How does a small protein hold on to a surface that is partly greasy, partly charged and partly bare backbone? That was the problem posed by this site on a thioesterase from the Terrabacteria group, where hydrophobic and acidic side chains sat along a strand next to a helix.

The target sequence: MTRTEPSEFVAATDFVVDELNAVSLRGHVQLGTNHHTPWGVVHGGLFTTIVESAASIGASFAVNEYGQFAVGVHNATDFLRPGSSGLALVEATALHQGRTQQLWEVIITDDASSKVLARGQLRLLLNPRI

The starting design, a 73-residue minibinder: DLSEELERAVELFRDAKRNFPGIKRISVGVRGPDGDMYDFVLENGKLRLYFSDGSSKVPPDEEILEAAARAVQ

All structures and binding effects here were computed, not measured, and may be mistaken.

At the start, binder residues Lys24, Arg25 and Ser27 made backbone hydrogen bonds with the target strand at Asp18 and Leu20, and Arg25 also lay against the target's Glu19. The binder's Leu12, Phe20, Ile23 and Ile26 met a hydrophobic patch formed by the target's Val17, Leu20, Ile57 and Phe61. Every mutation that follows was in the binder.

## Trial 1: Position 39

Asp39→Glu left predicted binding about the same. This second-strand position had no lasting contact with the target, with either acid. The starting design stayed.

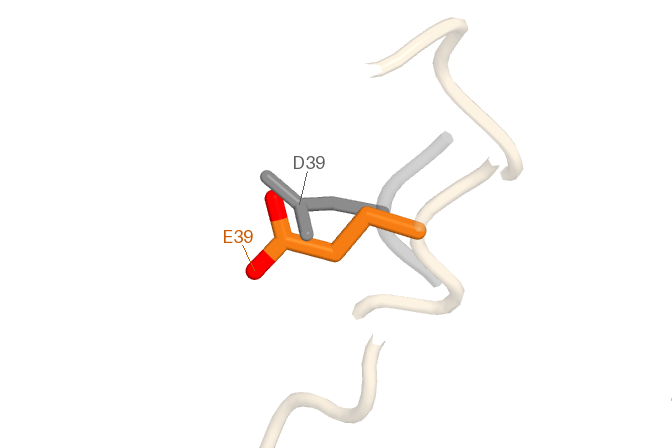
Asp39→Glu, with no target residue near enough to draw; close-ups show old side chains in gray, new ones in orange and target residues in blue. Here and below, any dashes link polar atoms that lie close in one sampled model; the discussion ignores those that don't recur across predictions.

## Trial 2: Positions 15, 16, 19 and 23

Asp15→Ser, Ala16→Glu, Asn19→Ser and Ile23→Leu together made a far poorer predicted binder, with no reliable placement on the target. Ala16 had grazed the target's Phe61, and Ile23 had rested on its Val17 and Leu20. A charge beside an aromatic ring, or a reshaped hydrophobic contact, could have been costly, but neither was tested alone.

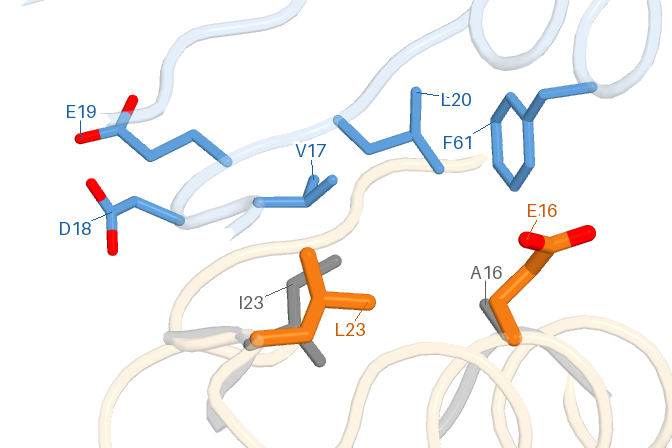
Ile23→Leu and Ala16→Glu, with target residues Val17 to Leu20 and Phe61.

## Trial 3: Positions 12, 18, 20 and 27

With Leu12→Tyr, Arg18→Met, Phe20→Tyr and Ser27→Gly, the design was expected to be a weaker binder. Tyr12 lost leucine's contact with the target's Phe61, lying instead against Asn64 and Glu65 and hydrogen-bonding to the Glu65 backbone. The other three kept their contacts, Tyr20 added the target's Leu20, and binder Asp15 gained a salt bridge to target Arg3. The new contacts evidently did not make up for what the set cost.

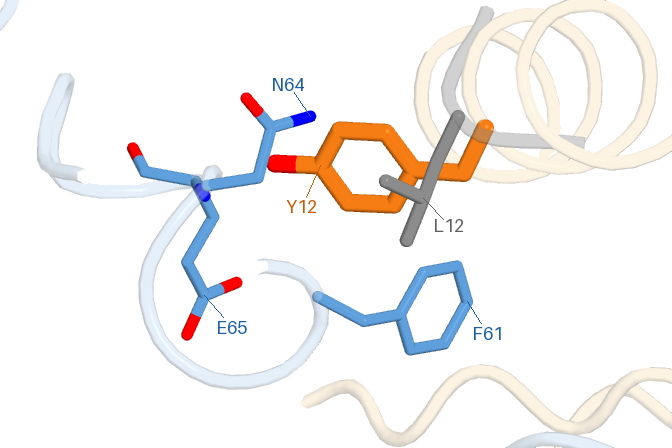
Leu12→Tyr, with the target's Phe61, Asn64 and Glu65.

## Trial 4: Position 12

Leu12→Thr gave a comparable predicted binder. This smaller side chain on the first helix still reached the target's Phe61 but no longer Asn64, which suggested that the Asn64 contact was dispensable. It was not carried forward.

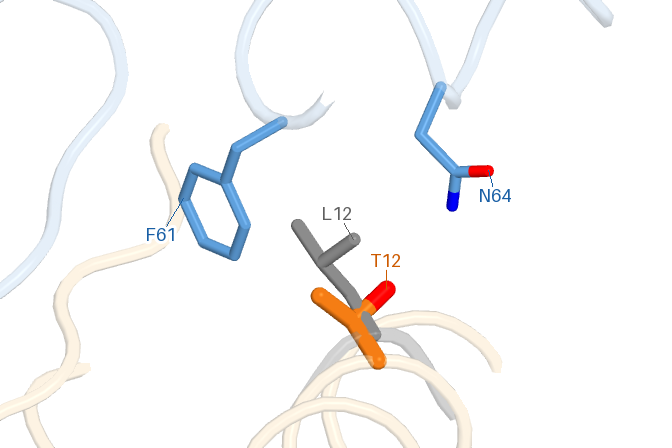
Leu12→Thr, with the target's Phe61 and Asn64.

## Trial 5: Positions 12, 22, 26 and 56

Leu12→Val, Gly22→Gln, Ile26→Val and Ser56→Glu yielded a better predicted binder. Both valines kept contact with the target's Phe61, though Val12 gave up Asn64. In the loop, Gly22 had only brushed the target's Val17, whereas Gln22 settled against Val16. Position 56 stayed out of contact. The added loop contact may have helped, but the credit belonged to the group, and all four were carried into the new best design so far.

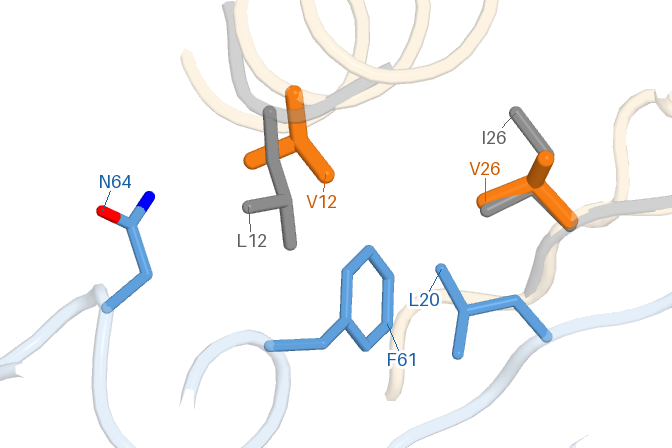
Leu12→Val and Ile26→Val, with the target's Leu20, Phe61 and Asn64.

## Trial 6: Position 53

Asp53→Gly was expected to make a weaker binder than the best design so far. Neither residue engaged the target, so the contacts offered no explanation. Glycine may have loosened this binder loop.

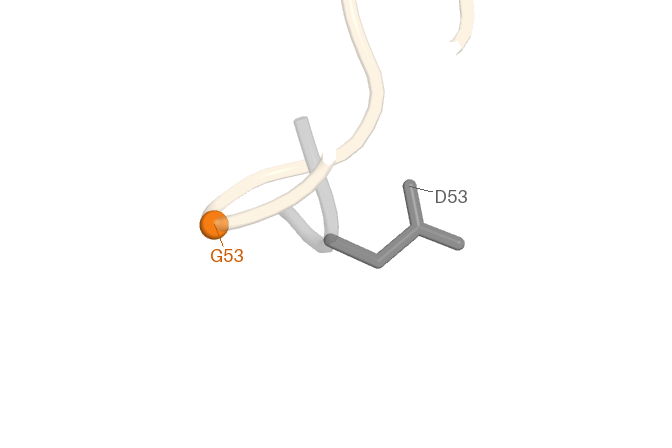
Asp53→Gly, with the old binder laid onto the new pose and no target residue near enough to draw.

## Trial 7: Position 27

Ser27→Gly, this time alone, produced a poorer predicted binder. The backbone hydrogen bond to the target's Leu20 survived, but glycine is flexible and a poor strand former, so the pairing may have been less stable. Elsewhere, binder Phe20 gained contact with target Leu20, while binder Arg18 came close to target Arg3, a potentially repulsive pair.

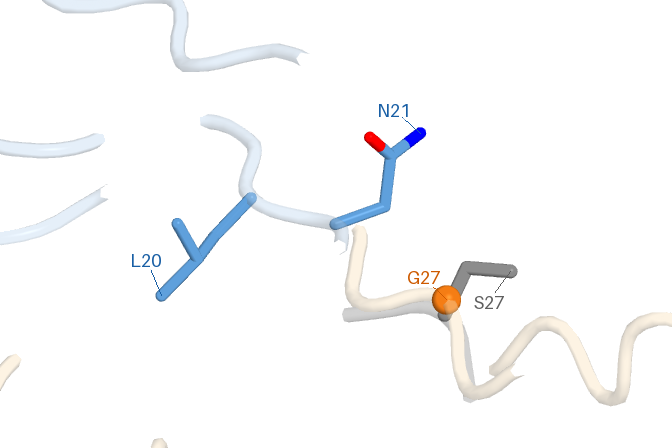
Ser27→Gly, with the target's Leu20 and Asn21.

## Trial 8: Position 12

The Val12→Tyr variant was expected to be a weaker binder. As in trial 3, tyrosine left the target's Phe61 for Asn64 and Glu65, with a hydrogen bond to the Glu65 backbone. Binder Val26 also picked up target Leu20. The ring was probably too large to sit where leucine, threonine and valine had, and a hydrogen bond seemed a poor trade for that hydrophobic contact.

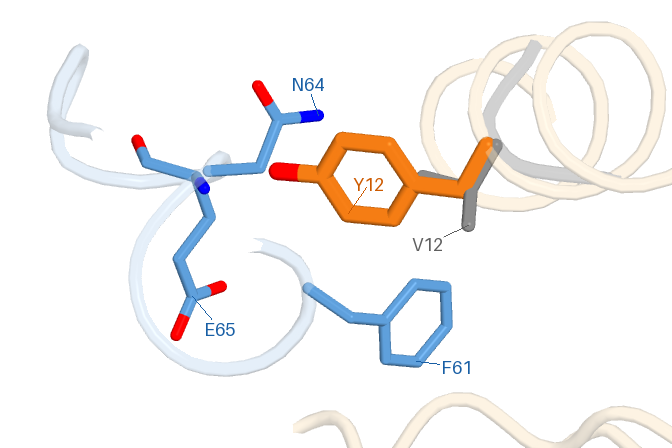
Val12→Tyr, with the target's Phe61, Asn64 and Glu65.

## Trial 9: Positions 18, 20, 25 and 26

Combining Arg18→Glu, Phe20→Leu, Arg25→Glu and Val26→Thr gave a far poorer predicted binder, whose docking was uncertain. All four had touched the target: Arg18 at Thr4, Phe20 at Val17 and Ile57, Arg25 along the acidic strand, and Val26 at Phe61. Two charges were reversed and two hydrophobic contacts altered at once, leaving several possible causes.

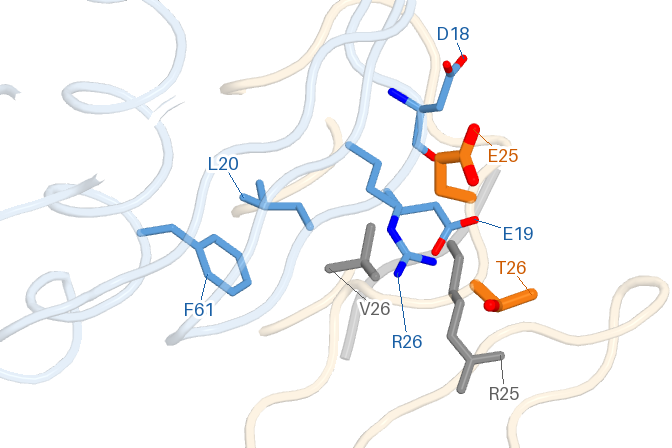
Arg25→Glu and Val26→Thr, with the variant laid onto the earlier design's pose, near the target's Asp18, Glu19, Leu20, Arg26 and Phe61.

## Trial 10: Positions 12, 15, 25 and 26

A design carrying Val12→Ile, Asp15→Leu, Arg25→Lys and Val26→Thr was expected to be a much weaker binder. No trustworthy complex emerged. Lysine kept the positive charge but lacked arginine's broad, flat tip, and threonine put a hydroxyl where Val26 had met the target's Phe61. Either might have mattered, as might the two helix mutations.

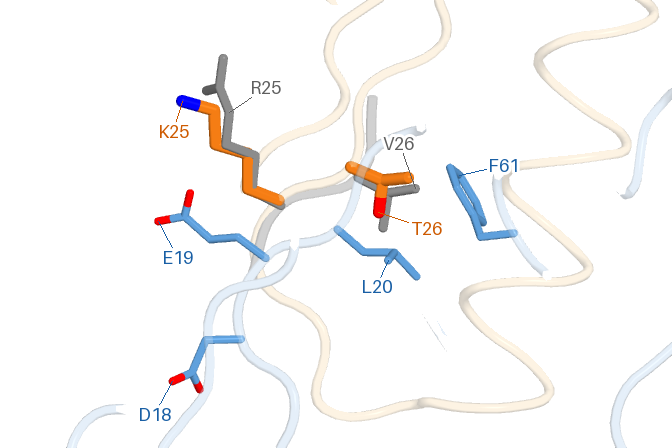
Arg25→Lys and Val26→Thr, with the target's Asp18, Glu19, Leu20 and Phe61.

## Trial 11: Position 25

Arg25→Glu by itself made a far poorer predicted binder, with no dependable binding position. Arginine had lain against the target's Glu19 while its backbone bonded to Asp18 and Leu20. Glutamate brought a negative charge to two target acids, and repulsion plausibly disrupted the strand pairing. This mutation could alone have accounted for trial 9, though charge would not explain the lysine variant in trial 10.

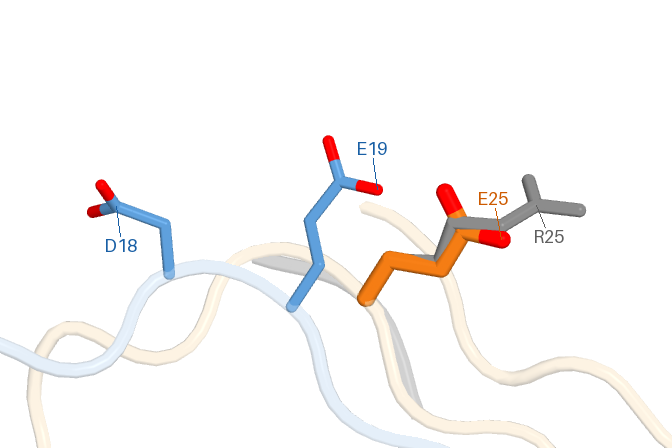
Arg25→Glu, with the variant laid onto the earlier design's pose, beside the target's Asp18 and Glu19.

## Trial 12: Positions 12, 22, 25 and 28

Val12→Lys, Gln22→Ile, Arg25→Lys and Val28→Lys resulted in a much poorer predicted binder that could not be placed with confidence. Val12 had rested on the target's Phe61 and Val28 had skimmed it, so two charges now stood at a hydrophobic patch. Gln22, the partner of target Val16, was also replaced. With so much changed, the effect of Lys25 remained unresolved.

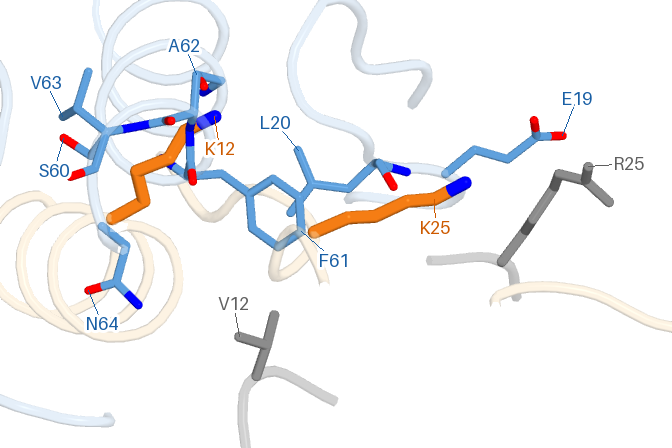
Arg25→Lys and Val12→Lys, with the variant laid onto the earlier design's pose, near target residues including Glu19, Leu20, Phe61 and Asn64.

## Trial 13: Position 19

After Asn19→Leu, the design was expected to bind about as well as before. At the end of the first helix, asparagine had lightly touched the target's Arg3 and Thr4, while leucine leaned on Met1. Contact with a probably mobile chain end seemed to be worth little, and Asn19 stayed.

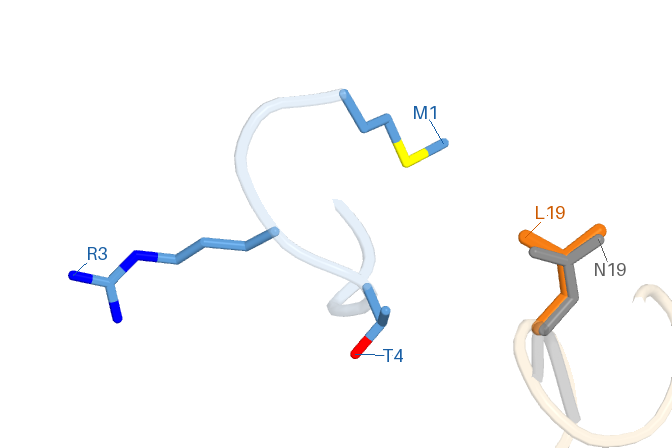
Asn19→Leu, with the target's Met1, Arg3 and Thr4.

## Trial 14: Position 47

Leu47→Ile was expected to make a stronger binder. This third-strand position had no persistent target contact before or after, so the interface did not explain the gain. Isoleucine's branched side chain favors strands and may have steadied the binder's sheet. This became the best design so far.

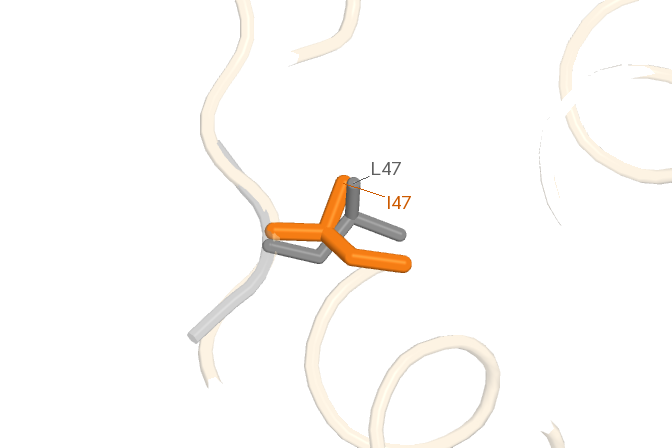
Leu47→Ile, with no target residue near enough to draw.

## Trial 15: Position 43

Glu43→Gln was neither a better nor a poorer predicted binder. It removed a charge from the second strand, at a position where neither side chain held on to the target, and it was not kept.

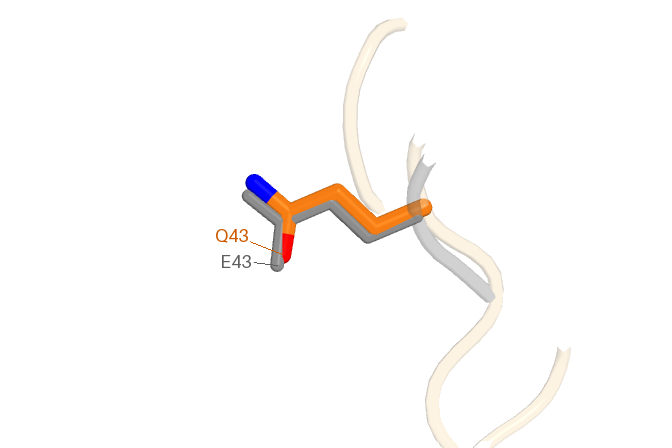
Glu43→Gln, with no target residue near enough to draw.

## Trial 16: Positions 8, 20, 26 and 28

With Arg8→Met, Phe20→Leu, Val26→Leu and Val28→Ile, a far weaker binder was expected, and no convincing pose was found. Arg8 had been out of contact, but Phe20 had covered the target's Val17 and Ile57, and both valines had bordered Phe61. Those three positions stayed hydrophobic, hinting that shape mattered too, although no single mutation could be blamed.

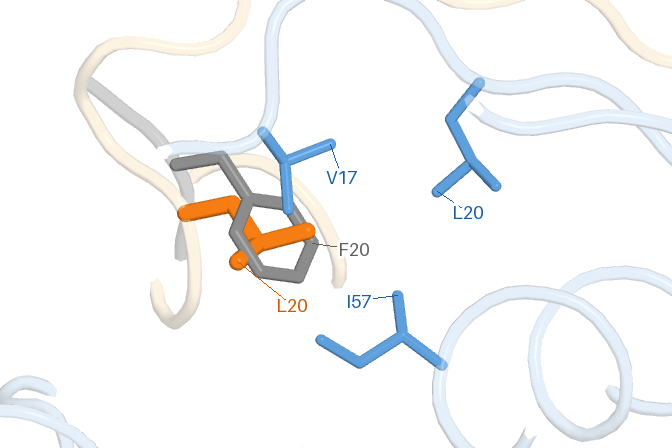
Phe20→Leu, with the target's Val17, Leu20 and Ile57.

## Trial 17: Positions 8, 19, 22 and 26

Arg8→His, Asn19→Met, Gln22→Ser and Val26→Arg added up to a far poorer predicted binder, with its position on the target unresolved. Arginine brought bulk and charge to where Val26 had met the target's Phe61, and serine was probably too short to replace Gln22 against target Val16. Both were plausible causes, but neither was isolated.

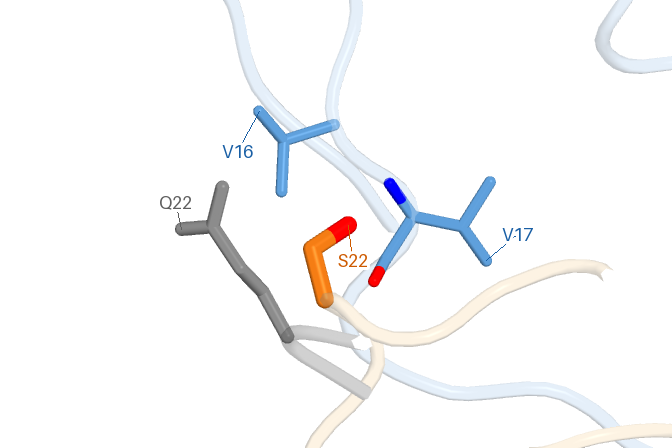
Gln22→Ser, with the variant laid onto the earlier design's pose, beside the target's Val16 and Val17.

## Trial 18: Position 19

Asn19→Tyr left the expected binding essentially unchanged. A glancing contact with the target's Thr4 gave way to an equally light one with Arg3, again suggesting a tolerant position at the rim. It was not adopted.

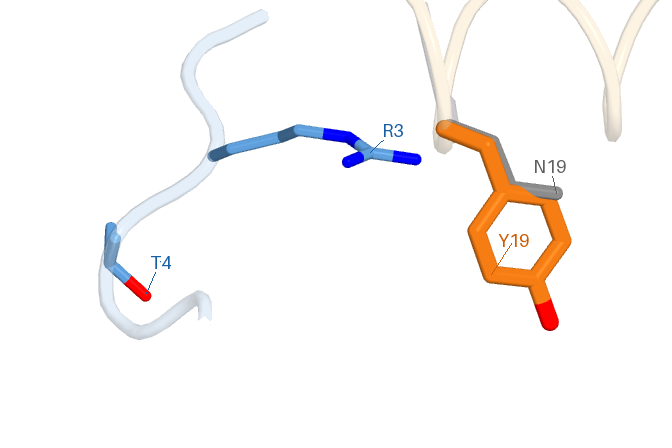
Asn19→Tyr, with the target's Arg3 and Thr4.

## What the predictions favored

The best design overall came from trial 14 and carried Leu12→Val, Gly22→Gln, Ile26→Val, Leu47→Ile and Ser56→Glu. It was a better predicted binder than the start, with a confidently modelled interface.

Its sequence: DLSEELERAVEVFRDAKRNFPQIKRVSVGVRGPDGDMYDFVLENGKIRLYFSDGSEKVPPDEEILEAAARAVQ

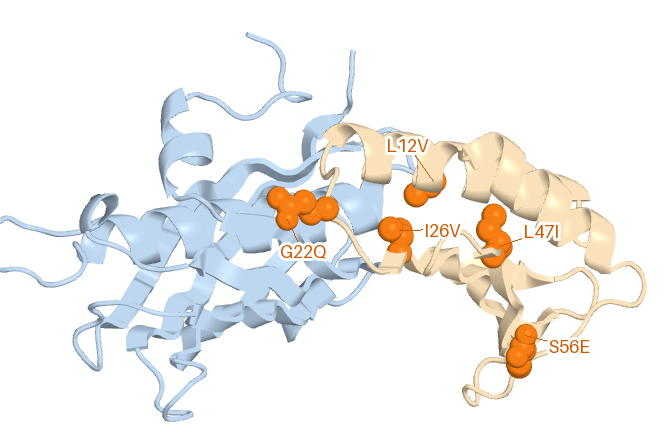
The whole final complex, with the target in pale blue, the binder in pale orange and side chains that differ from the start as orange spheres.

The predictions favored a binder that paired its backbone, through Lys24, Arg25 and Ser27, with the target's Asp18 and Leu20. They favored arginine at binder position 25, beside target Glu19, and serine over glycine at 27. Around that strand, the best design set compact hydrophobic side chains at 12 and 26 against target Phe61, Phe20 against Val17 and Ile57, Ile23 against Leu20, and Gln22 against Val16, though the last four binder positions were only ever varied in groups. Away from the interface, isoleucine was preferred to leucine at 47, while positions 19, 39 and 43 tolerated what was tried.

The clearest things to avoid were an acid at 25, tyrosine at 12, and glycine at 27 or 53. On the weaker evidence of combined mutations, the predictions also argued against placing charges next to the target's Phe61 or giving up the binder's aromatic ring at 20.